# Editing a minibinder against an HPt domain-containing protein

The starting design is a 91-residue minibinder that rests its second and third helices against an HPt domain-containing protein from Kiritimatiellales.

Target sequence: MSDGGNPREWIAEYIPDLEQRMNAFAVEAMEMDEELKEAFCSELALQSGELEAGLRDNDHERIRRAAHSIKGMGGTIGLPEISVLAEEIGSCVKEGREERCAELARAFIQWSRNYTGQGS

Starting binder: PSLMDLLEEILELAEKNPENFQAHDLIIVVTRHVIEKYKAAKKIKDKKERKRVLRKLRKAMKIGKKYIKGKNPEIEEDVDKIIAILDAAIN

Computed backbone of the complex, before any changes:
Amino acid sequence: MSDGGNPREWIAEYIPDLEQRMNAFAVEAMEMDEELKEAFCSELALQSGELEAGLRDNDHERIRRAAHSIKGMGGTIGLPEISVLAEEIGSCVKEGREERCAELARAFIQWSRNYTGQGS
Amino acid sequence: PSLMDLLEEILELAEKNPENFQAHDLIIVVTRHVIEKYKAAKKIKDKKERKRVLRKLRKAMKIGKKYIKGKNPEIEEDVDKIIAILDAAIN
Repeated sequence: MSDGGNPREWIAEYIPDLEQRMNAFAVEAMEMDEELKEAFCSELALQSGELEAGLRDNDHERIRRAAHSIKGMGGTIGLPEISVLAEEIGSCVKEGREERCAELARAFIQWSRNYTGQGS
Repeated sequence: PSLMDLLEEILELAEKNPENFQAHDLIIVVTRHVIEKYKAAKKIKDKKERKRVLRKLRKAMKIGKKYIKGKNPEIEEDVDKIIAILDAAIN
């Protein structure tokens, strides 16, 4: 599995209907020059940090806001599967499914560190 | 209103409008980026290099405009004003 490549395979293990749900986040290809790539990598790192802090502090609103931002971003950067994952995190928070929320959020955080180059 | 005032207004408008989340979240990312780079660009003494940076920021705003088009007229108006200000600063 490549680090920061296509996360579709591991997300599908958590979300069996992933492919069906990805259709809602299909968008026109975005022109991604170096400035925009930098902007989106920075934003992913920011939202990953917000998600991690929300989990640490049991701050549901912080988790929800981070998930909402990630949901809007995934399809735009050509990774609609990330938008589906974030949608599920948001649903888990709303529905009080804390263990699943943490599981999905930690999986996202681990992936994002590799994708943005912030993993140790 | 200044370029910074317009950029901050876009952030406020986008954060209040969760509809069309892909468009609003994209414009937030672009706007935050432009804010940071514009602050740095104002410190660049070399006029050619400063204009080169400003052209990159104008391109980023034009891309953001494409994705917000038809979805938030207040943001679209602010984006147009920002592009005009950047055009004037570049030319």

On binder helix 2, F21, Q22 and D25 gather around target G72, while L26 and V29 meet target F40. Binder H33 hydrogen-bonds to target E35, and binder R32 and K37 form salt bridges with target E43 and E38, respectively. From helix 3, K59 pairs with target D33, I63 lies against target L36, and Y67 against target M30.

All structures and binding outcomes here come from computation, not measurement.

## Helix 2 around target G72 and E43

Problem: Does the D25Q mutant show enhanced predicted affinity over the starting design?

Solution: Yes, greatly enhanced, and it becomes the incumbent, the design on which further edits build. Aspartate touches only target G72, whereas glutamine also reaches S69 and M73. Binder Q22 gains target F25, and binder L26 loses target F40. Longer reach and the removal of a negative charge near target E43 may both help.

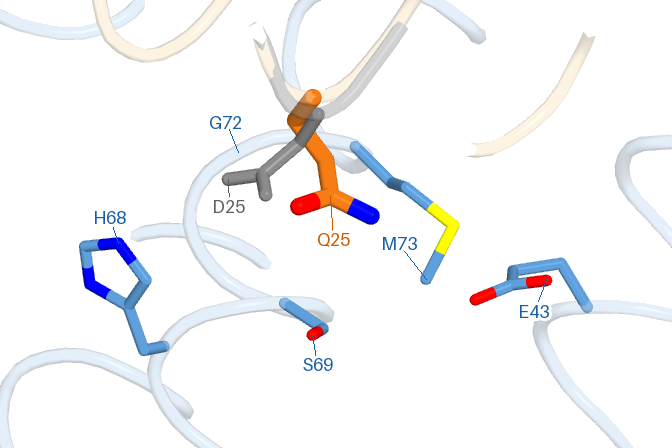
D25Q near target E43, S69, G72 and M73, with the old side chain gray, the new one orange and target residues blue. Throughout, dashed lines are the polar contacts of just the one model drawn; the text goes by what most predictions agree on, which may be fewer bonds.

Problem: Is R32I expected to increase affinity for the target?

Solution: No; little change is expected, and the incumbent stays. Isoleucine gives up the salt bridge to target E43 and finds no lasting partner. Either that bridge is worth little, or new contacts, such as binder V30 with target L36, compensate.

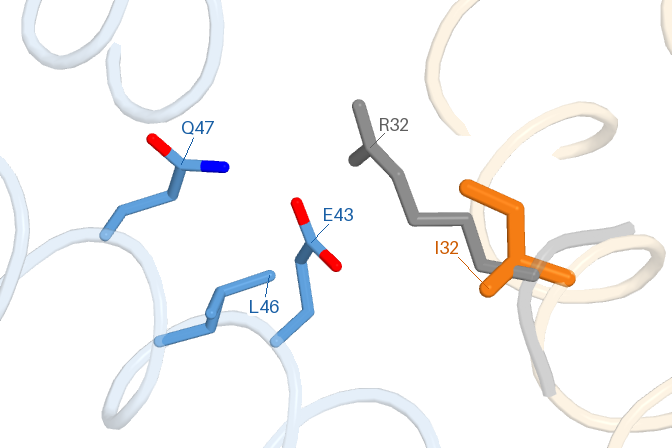
R32I beside target E43, L46 and Q47.

## The acidic side chains from target D33 to E43

Problem: In what direction, if any, would K56W move binding?

Solution: Sharply downward, in the prediction. This helix 3 lysine lies against target E35. Tryptophan keeps that contact, adds target L36 and hydrogen-bonds to target D33, but binder H33 and K37 both lose target E38. A bulky, uncharged ring may suit this acidic patch poorly.

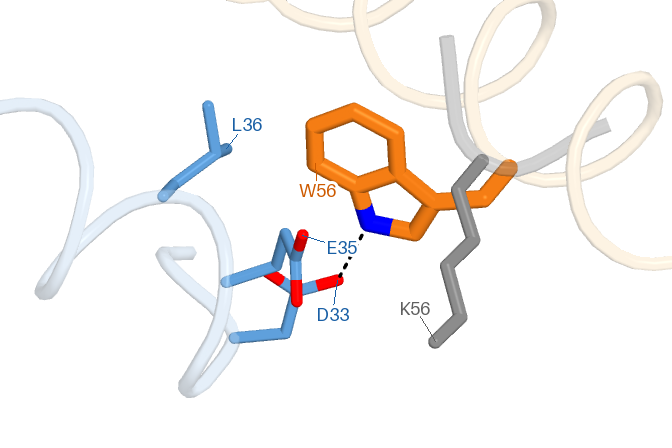
K56W with target D33, E35 and L36.

Problem: Does Q25K enhance modelled affinity over the incumbent?

Solution: No, it diminishes it. Lysine keeps glutamine's contacts with target S69, G72 and M73 and adds a salt bridge to E43. Stripping water from a charged group in a snug site may cost more than the bridge returns.

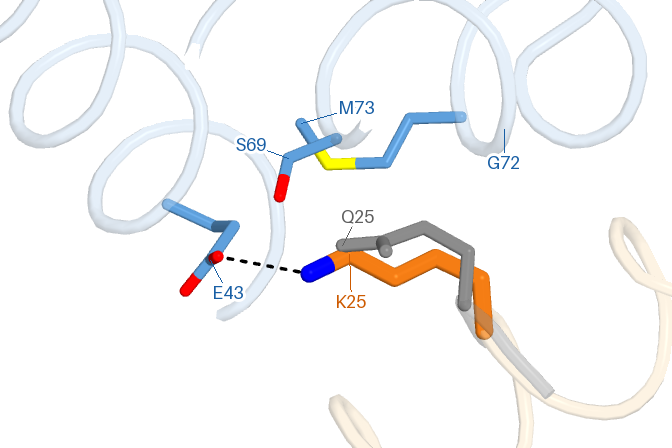
Q25K among target E43, S69, G72 and M73.

Problem: Is K37L expected to raise affinity?

Solution: No; a large decrease is expected. Helix 2 loses its salt bridge to target E38, and leucine only grazes target E35. Other contacts go too, including a hydrogen bond from binder Y67 to the backbone of target A29. A hydrocarbon side chain probably has little to offer these glutamates.

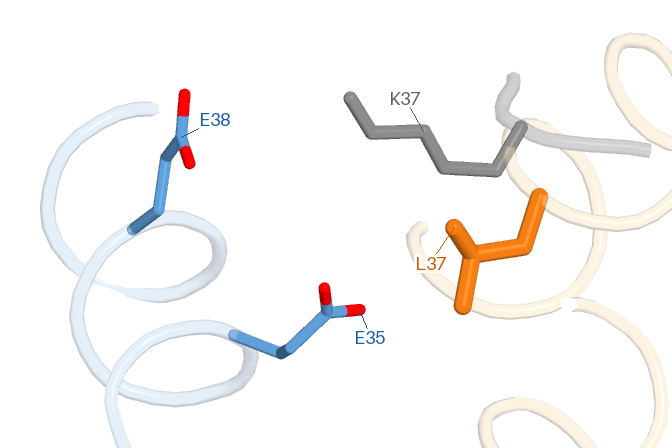
K37L beside target E35 and E38.

Problem: Which way, if at all, would K56R move binding?

Solution: Upward, by the prediction, and the incumbent now carries D25Q and K56R. Where lysine merely rests against target E35, arginine forms a salt bridge. Its broad, charged tip probably meets the carboxylate with better geometry.

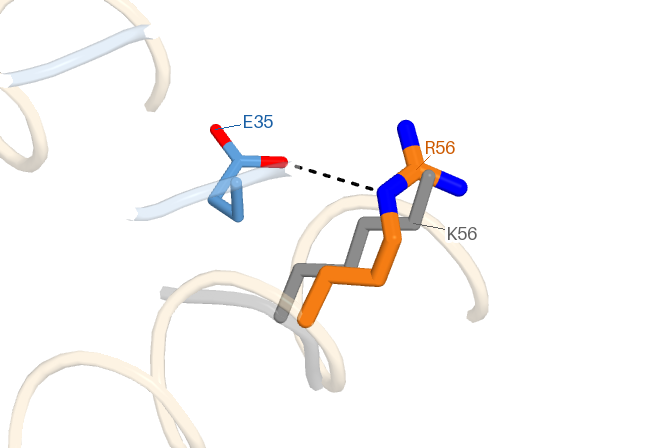
K56R next to target E35.

## Around target L36 and F40

Problem: Does the A60W mutant show higher computed affinity than the incumbent?

Solution: No, lower. The helix 3 alanine just brushes target L36, while tryptophan lies against target E35. Binder H33 and K37 lose target E38, and binder L26 loses target T76, suggesting that the large ring disturbs the seating of helix 2.

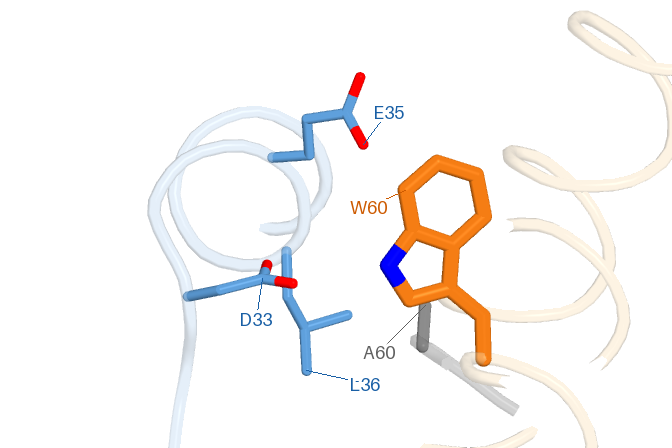
A60W with target D33, E35 and L36.

Problem: Is V29L expected to strengthen binding?

Solution: No; a steep decrease is expected. Valine, in the middle of helix 2, sits against target A39, F40 and E43. Leucine keeps these and reaches target M73, but may be too large for the space. An added contact need not mean a better fit.

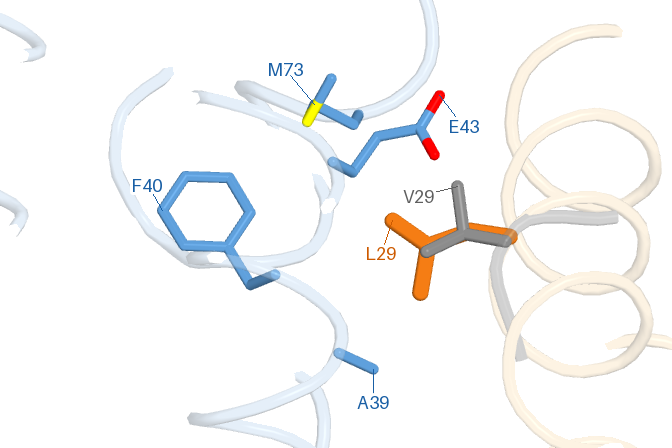
V29L among target A39, F40, E43 and M73.

## The target's M30 loop and the adjoining helix

Problem: In what direction, if any, would I63K shift binding?

Solution: Predicted binding stays about level, so I63 remains. Lysine keeps this helix 3 position against target L36 but trades target M30 for a salt bridge with D33. Binder K59 loses its own bridge to that aspartate, so one charge pair may simply replace another.

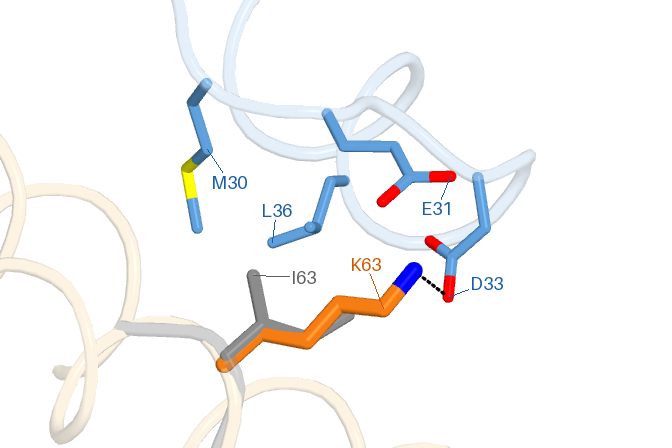
I63K near target M30, D33 and L36.

Problem: Does K37N give enhanced predicted affinity over the incumbent?

Solution: No, diminished. Asparagine loses the salt bridge to target E38 and scarcely reaches target E35. Since polar and nonpolar replacements both fall short, lysine's charge and length are probably what count.

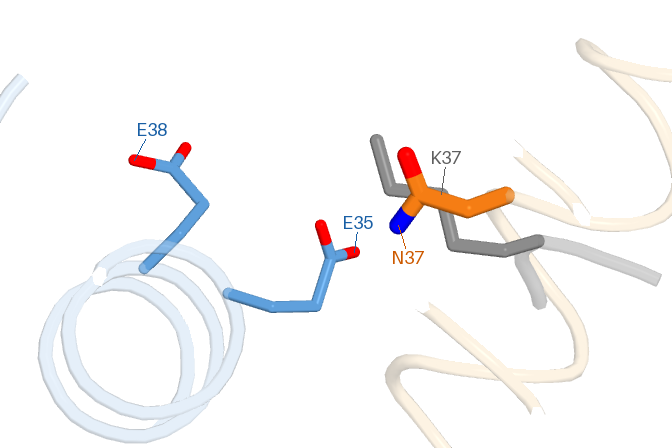
K37N beside target E35 and E38.

Problem: Is Y67I expected to increase affinity?

Solution: No; a large drop is expected. Both side chains touch target M30 from helix 3, and elsewhere binder Q22 loses target G72. The ring may cover methionine better, but the contacts do not explain so large an effect.

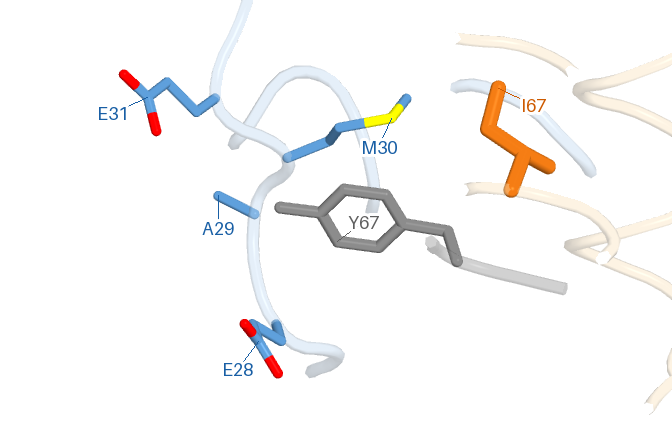
Y67I with target E28, A29, M30 and E31.

## Helix 2 across the target's helices

Problem: Which way, if either, would R32G move binding?

Solution: Neither; computed binding is about the same, and the incumbent keeps R32. Glycine loses the bridge to target E43, and binder K59 loses its bridge to target D33, while binder V30 and Y67 gain contacts. Together with R32I, this suggests that the arginine is dispensable.

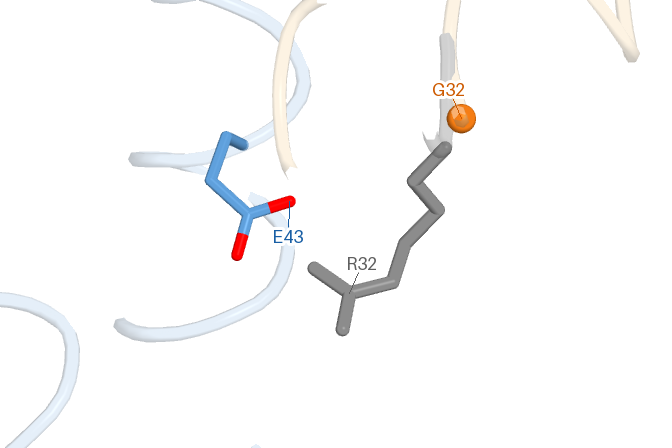
R32G opposite target E43.

Problem: Does the F21G mutant show enhanced modelled affinity?

Solution: No, diminished. Phenylalanine lies over target H68, K71 and G72, whereas glycine holds no stable contact. The ring probably covers the shallow surface left open because target G72 has no side chain.

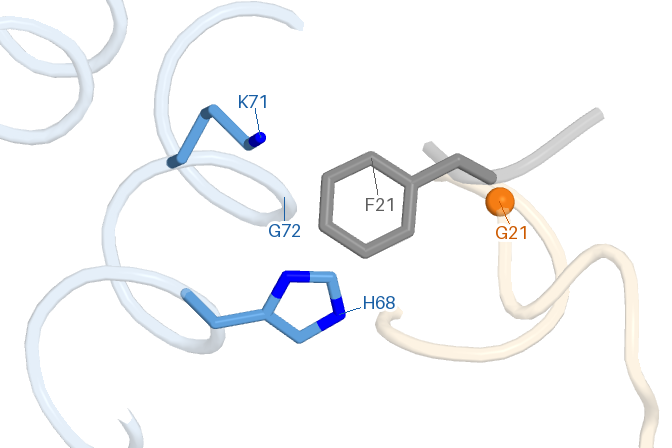
F21G near target H68, K71 and G72.

Problem: Is V29T expected to raise affinity for the target?

Solution: Yes, an increase is expected, and V29T joins the incumbent. Threonine, close to valine in shape, still meets target A39, F40 and E43. Binder Q25 gains hydrogen bonds to target E43 and S69, although binder L26 loses target T76. The hydroxyl may support this polar network without adding bulk.

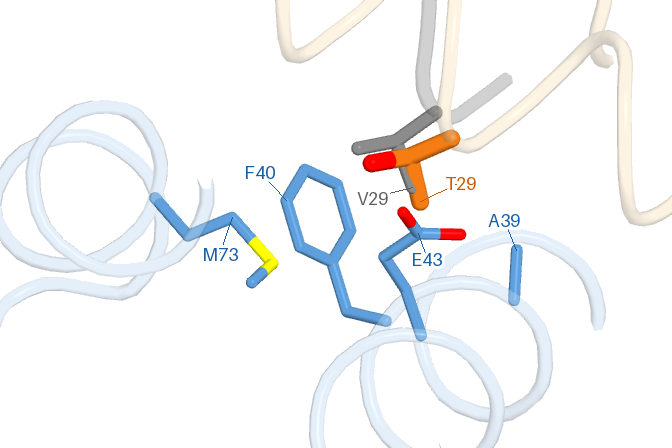
V29T among target A39, F40, E43 and M73.

Problem: In what direction, if any, would T29I move binding?

Solution: Downward, as modelled. Isoleucine keeps threonine's partners and, like leucine, extends to target M73, while binder Q25 loses its hydrogen bonds to target E43 and S69. Extra bulk and the missing hydroxyl could both contribute.

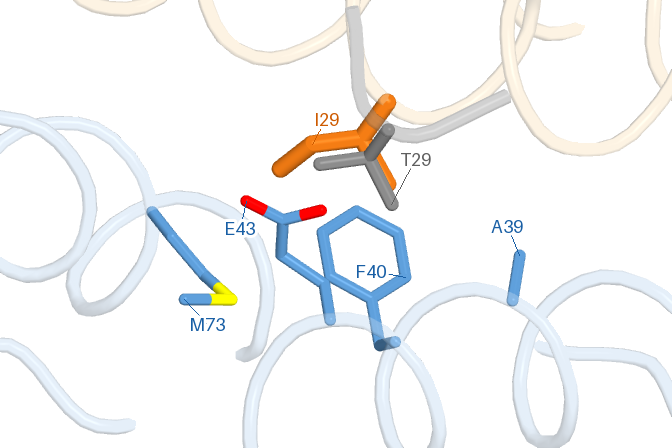
T29I with target A39, F40, E43 and M73.

Problem: Does Q25V improve predicted affinity over the incumbent?

Solution: No, it lowers it. Valine still touches target G72 and M73 but cannot make glutamine's hydrogen bonds to target E43 and S69. Several other contacts shift, though the loss of the polar tip is the simplest explanation.

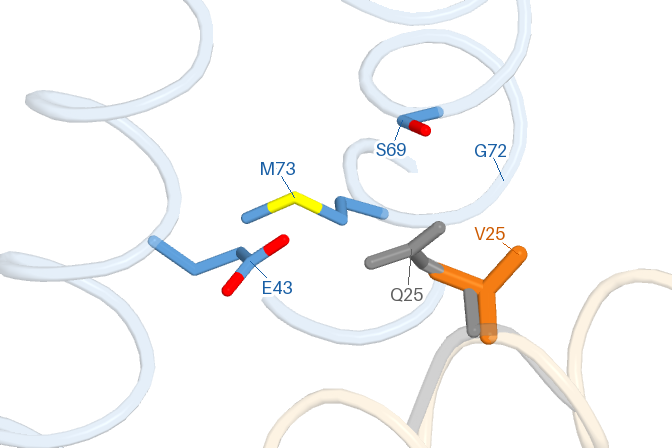
Q25V near target E43, S69, G72 and M73.

## The whole interface

The best design carries D25Q, K56R and V29T. It is predicted to bind far better than the start, with a confidently modelled interface.

Final binder: PSLMDLLEEILELAEKNPENFQAHQLIITVTRHVIEKYKAAKKIKDKKERKRVLRRLRKAMKIGKKYIKGKNPEIEEDVDKIIAILDAAIN

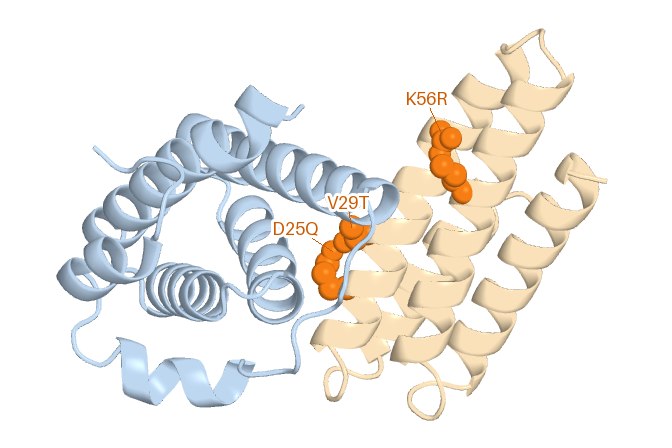
The final complex, with the target pale blue, the binder pale orange and the side chains that differ from the start as orange spheres.

On binder helix 2, the predictions favor a long, neutral hydrogen-bonding glutamine at 25 and a small, polar threonine at 29. They also favor an aromatic ring at 21, over target G72, and a lysine at 37 that reaches target E38. On helix 3, they favor arginine at 56 against target E35, a small residue at 60, and tyrosine at 67 against target M30. Binder positions 32 and 63 tolerate the replacements tried.

The predictions argue against larger aliphatic side chains at binder position 29, tryptophan at 56 or 60, charged or short residues at 25, neutral residues at 37, and removing the rings at 21 or 67. Although this face of the target is acidic, they reward positive charge selectively: toward target E35 and E38, while E43 appears best served by a neutral polar partner.